# Reading a minibinder's interface with a lipoyl-binding domain

The binder covers a surface built around a strand near the C-terminus of a lipoyl-binding domain-containing protein from Ochrophyta, together with neighbouring hydrophobic and charged residues. All structures and binding effects described here are computed, and none has been measured.

Target sequence: MFQTIARMSKNITMPRLSPTHTQARIIRLEVSNGDHVVEYDPVFTVECSADLVTPAFRNFPDQKLKMIVETQEEGTITKLETKLLGQWVEVGTNLGVIDDGDPVDGEWMWQAYSTNSNDE

Starting binder, 76 residues: SKKRTLKEILQRAKKRINLRIEELRAQGMKLEDKYIEIKNEITIEGDIVFIATLILHKGEVVNQMFFIYPLLLPGQ

In the starting model, the binder's third strand pairs with the target strand around A112 and S114. Its first helix lies against target Y40 and Y113, while its first two strands meet the target loop from R16 to P19. Each step makes one substitution in the current lead, the best design so far.

## 1. F50D

F50D comes out far behind the starting design in the prediction. On the binder's second strand, F50 rests against target R16, S18 and P19, whereas the aspartate variant cannot be placed reliably. A small charged group is probably a poor substitute for a ring covering this loop, even with an arginine nearby.

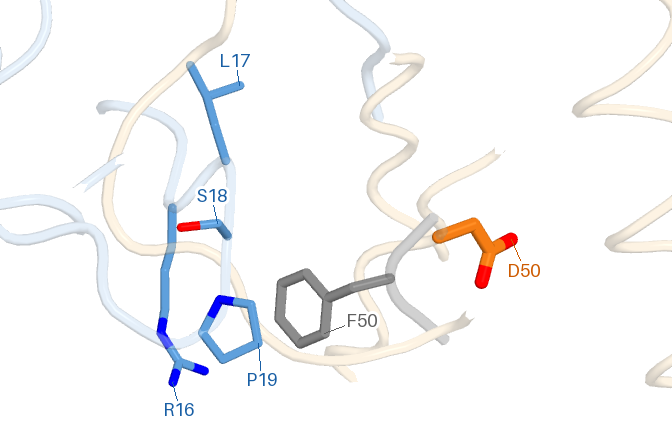
F50D laid onto the earlier pose beside target R16, L17, S18 and P19, with the old side chain gray, the new one orange and target residues blue. Dashes in these pictures mark polar contacts in a single prediction; the description keeps to bonds found in a majority of the models.

## 2. R20I

R20I is predicted to weaken binding greatly. From the binder's first helix, R20 reaches target Y113. Isoleucine makes no lasting contact, although binder M65 picks up target T115. The shorter, branched side chain seems unable to span the gap.

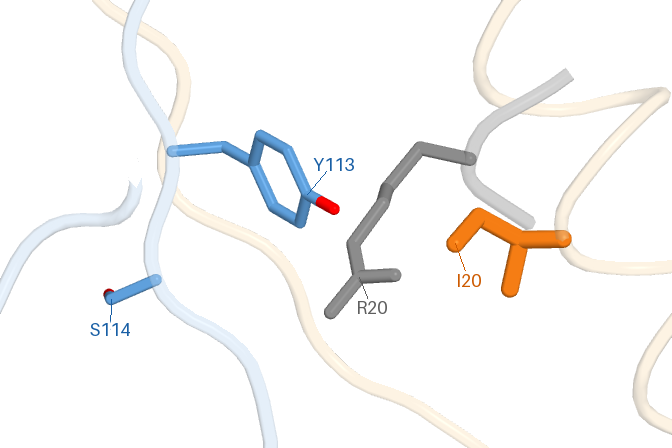
R20I with target Y113 and S114.

## 3. P70Q

For P70Q, the predicted effect is positive, and the variant becomes the current lead. Proline and glutamine both lie against target M109 from the binder's third strand, so the contacts do not explain the gain. One possibility is that glutamine, with its backbone NH and freer geometry, suits a strand better.

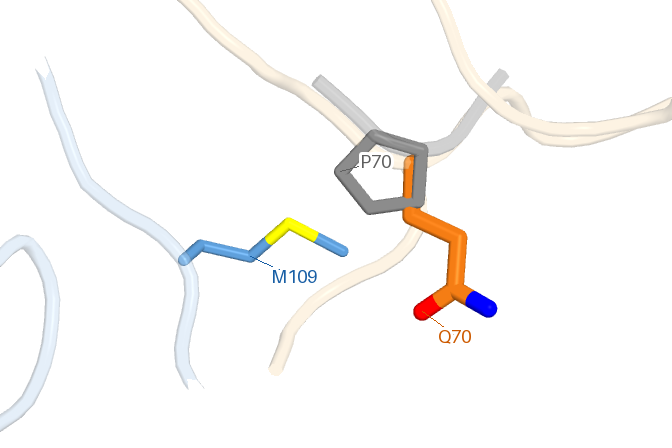
P70Q beside target M109.

## 4. R20V

R20V falls far behind the current lead in the prediction. The arginine's contact with target Y113 is gone, and valine only grazes target N116. The binder shifts, gaining contacts with target Q72, Y40 and Y113 through other residues, while its E45 and F50 lose target R16. Again, a short side chain appears to lack the reach.

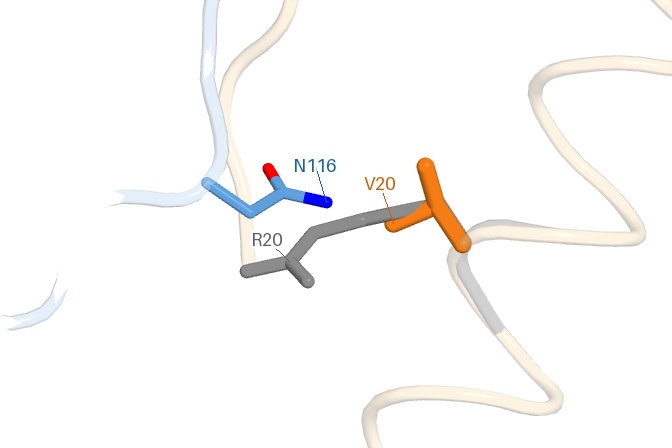
R20V near target N116, with the old binder laid onto the new pose.

## 5. F50E

The predicted effect of F50E is strongly negative. In the current lead, F50 leans on target R16; with glutamate, no dependable arrangement of the complex emerges. Both acids fare badly, which suggests that extra length cannot make up for exchanging a nonpolar ring for a charge.

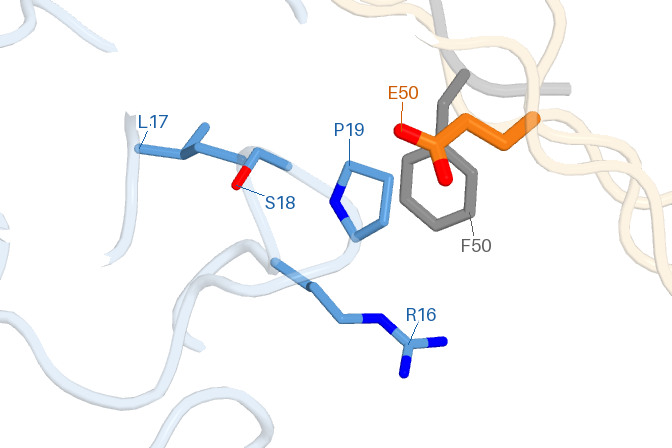
F50E with target R16, L17, S18 and P19.

## 6. N63H

N63H is predicted to weaken binding substantially. On the third strand, N63 hydrogen-bonds to both the backbone and the side chain of target S114, while histidine merely brushes target N116. The binder moves and finds other contacts, but loses several, including the salt bridge from its R12 to target E39. The ring probably cannot reproduce the compact amide's hydrogen-bond geometry.

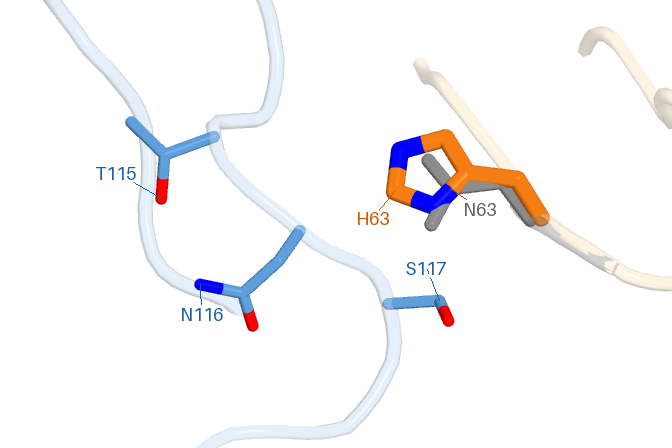
N63H near target T115, N116 and S117, with the old binder laid onto the new pose.

## 7. L24I

With L24I, the design comes out far behind in the prediction. L24, in the first helix, has no persistent contact with the target, yet the isoleucine variant has no trustworthy placement. Contacts offer no explanation, though a beta-branched side chain may disturb the helix or the binder's own packing.

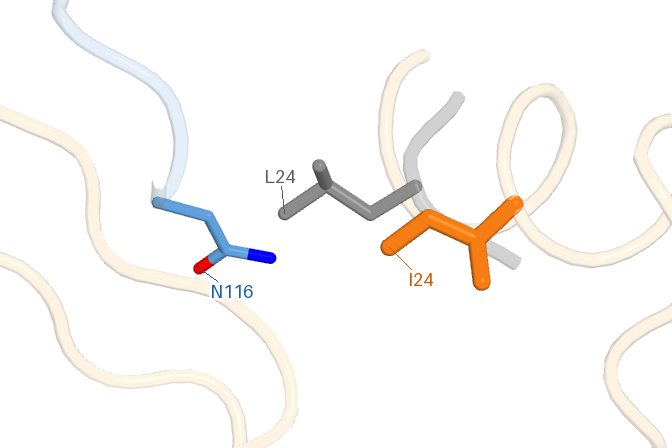
L24I with target N116.

## 8. R20W

R20W has a large negative predicted effect. Where arginine lies along target Y113, tryptophan leaves the binder's position uncertain. Hydrophobic replacements both small and large have now lost ground, so the site plausibly favors arginine's combination of reach, flexibility and a polar tip.

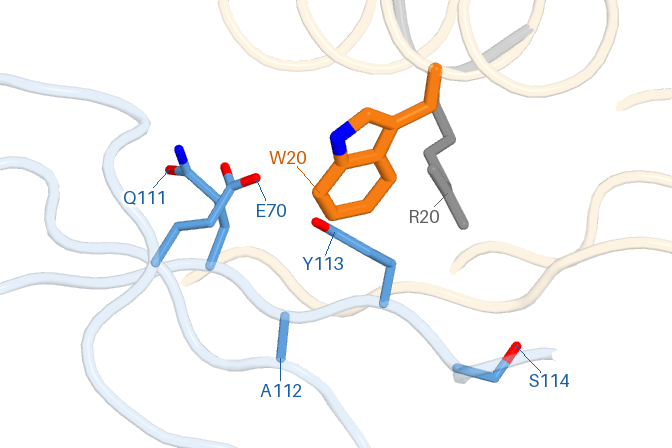
R20W laid onto the earlier pose, with target E70, Q111, A112, Y113 and S114.

## 9. E45R

E45R is predicted to weaken binding sharply. On the first strand, E45 forms a salt bridge with target R16, and the variant yields no convincing complex. Reversing the charge likely turns an attraction into a repulsion.

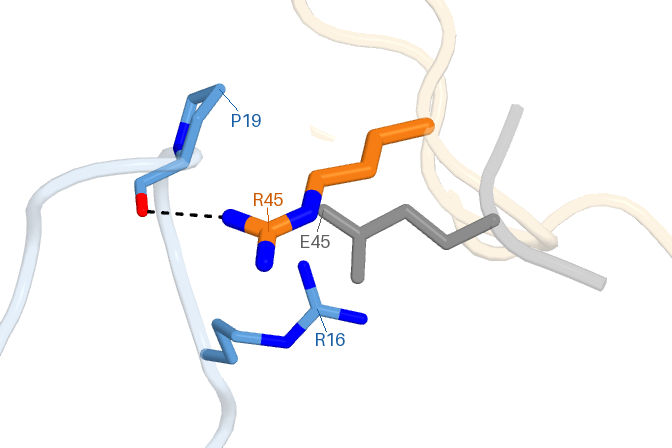
E45R beside target R16 and P19.

## 10. F66Y

F66Y ends up far behind in the prediction. On the third strand, F66 nestles among target L17, L52 and M67 while its backbone pairs with target A112. The tyrosine variant cannot be positioned with confidence. Its added hydroxyl may crowd this nonpolar patch or be buried without a hydrogen-bond partner.

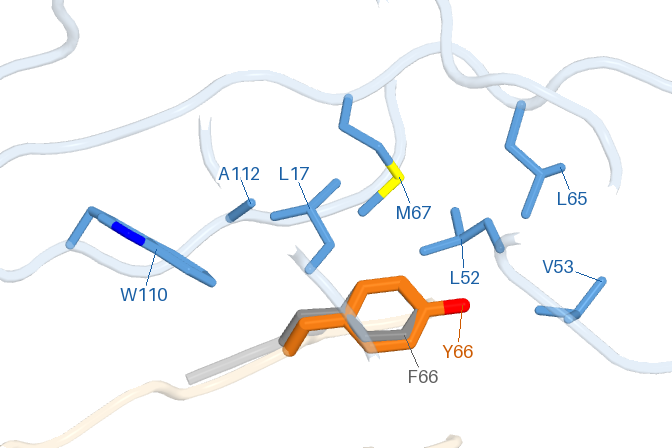
F66Y laid onto the earlier pose, among target residues including L17, L52, M67 and A112.

## 11. S1N

For S1N, the predicted effect is strongly negative. The binder's N-terminal serine touches target M109, but asparagine holds no stable contact. The binder shifts, separating its F50 from target R16, its L54 from target F57 and its I68 backbone from target Q72. The lost terminal contact does not readily explain so broad a change.

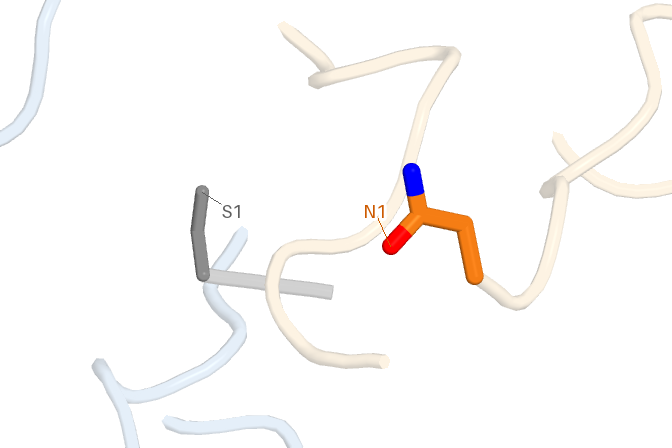
S1N with the old binder laid onto the new pose and no target residue close enough to draw.

## 12. Y69W

Y69W comes out far behind the current lead in the prediction. Both rings sit against target Q72 from the third strand, so the contacts leave the result unexplained. The larger indole may fit less comfortably.

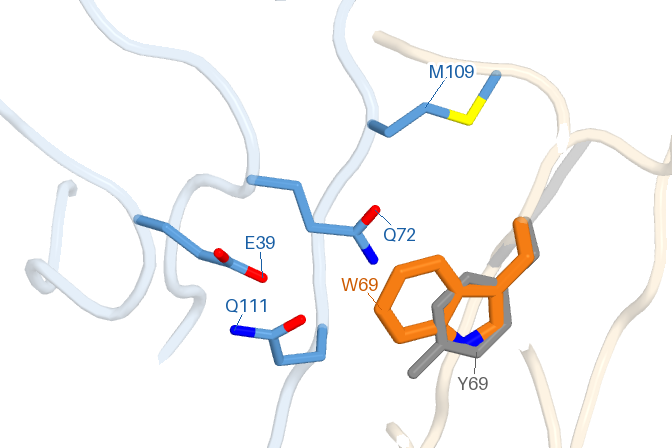
Y69W with target E39, Q72, M109 and Q111.

## 13. F66L

F66L is predicted to weaken binding greatly. Of the phenylalanine's hydrophobic partners, leucine keeps only target M67, and its backbone pairs with target S114 instead of A112. The binder slides, rearranging its helix contacts and breaking the bridge from its E45 to target R16. Together with F66Y, this suggests that the patch selects for both the shape and the nonpolar character of a phenyl ring.

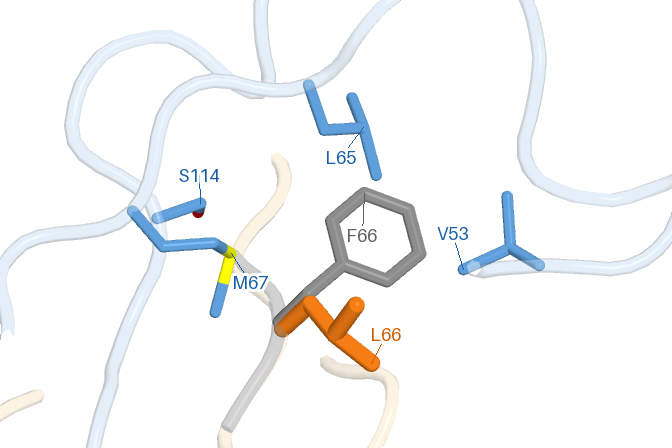
F66L with target V53, L65, M67 and S114, the old binder laid onto the new pose.

## 14. R16Y

The predicted effect of R16Y in the binder's first helix is negative. Binder R16 rests on target Y40 and forms a salt bridge with target E70. Tyrosine instead hydrogen-bonds to E70 and touches target Y113. In the shifted complex, binder R4 gains contacts, but the salt bridges to target E39 and R16 break. The new interactions apparently do not repay the lost charge pairs.

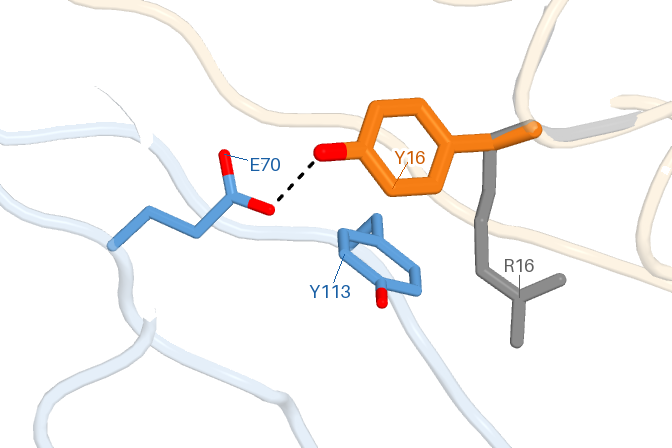
Binder R16Y with target E70 and Y113, the old binder laid onto the new pose.

## 15. Q64L

Q64L comes out ahead in the prediction and joins P70Q in the current lead. This third-strand position keeps the same backbone hydrogen bonds to target S114, so those do not account for the gain. Leucine may better suit the nonpolar surroundings of nearby target V53 and L65, although it makes no steady contact with them.

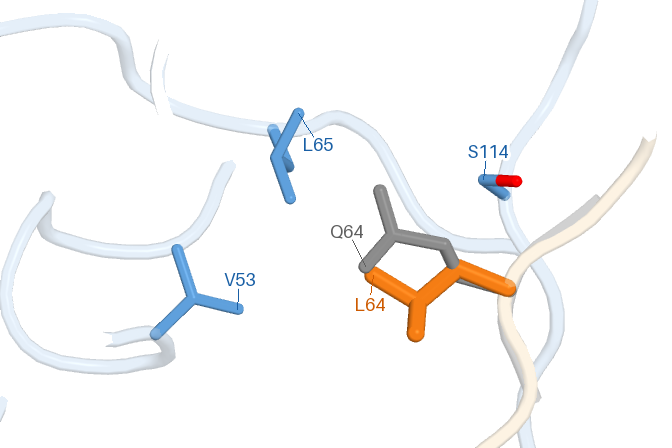
Q64L with target V53, L65 and S114.

## 16. I68R

I68R is predicted to strengthen binding and is carried forward. Like isoleucine, arginine lies against target W110 and pairs with its backbone from the third strand. It also touches target M109 and hydrogen-bonds to the backbone of target W108. Its long stem probably preserves packing while its tip reaches a new partner.

Elsewhere, binder R16 gains target Y113, binder R20 bonds to the target S114 backbone, and binder I48 meets target M109. Binder T43 and F50 lose their contacts with target P19 and R16, respectively.

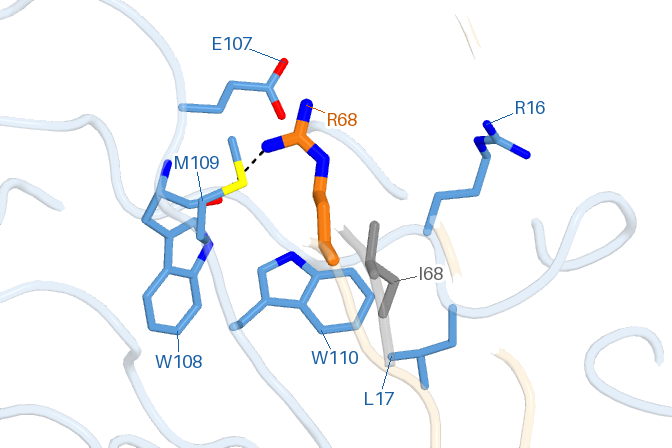
I68R with target R16, L17, E107, W108, M109 and W110.

## The resulting design

The best design overall carries Q64L/I68R/P70Q. It comes out far ahead of the start in the prediction, and its interface is modelled with confidence.

Final sequence: SKKRTLKEILQRAKKRINLRIEELRAQGMKLEDKYIEIKNEITIEGDIVFIATLILHKGEVVNLMFFRYQLLLPGQ

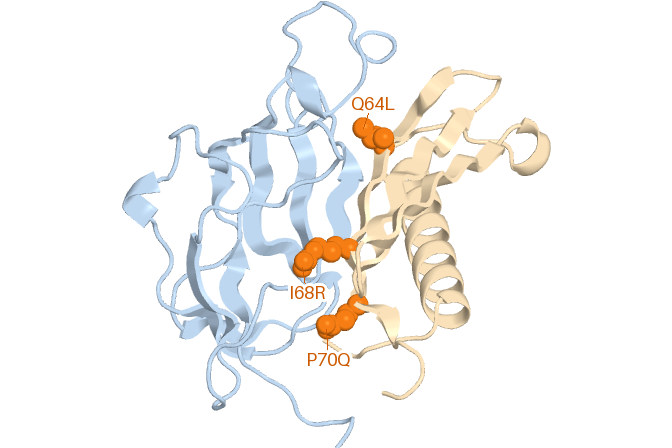
The whole final complex, with the target pale blue, the binder pale orange and the Q64L/I68R/P70Q side chains as orange spheres.

## What this target wants from a binder

The predictions favor a binder strand whose backbone pairs with target W110, A112 and S114. Along that binder strand, they favor a compact amide at 63 for target S114, leucine over glutamine at 64, and phenylalanine at 66 for the patch of target L17, L52 and M67. Further along, they prefer arginine at 68 for both packing and hydrogen bonding, tyrosine over tryptophan at 69, and glutamine over proline at 70.

Around the strand, the favored design pairs opposite charges: binder R16 with target E70, binder E45 with target R16, and binder R12, which is never varied, with target E39. Binder R20 supplies a long, polar-tipped reach to target Y113 and S114.

In the binder, the predictions disfavor hydrophobic replacements at 20, a positive charge at 45, histidine at 63, and tyrosine or leucine at 66. They also disfavor acids at 50, although F50 has no steady target contact in the final model. S1N and L24I are best avoided too, since even modest substitutions outside the core of the interface can carry a large predicted cost.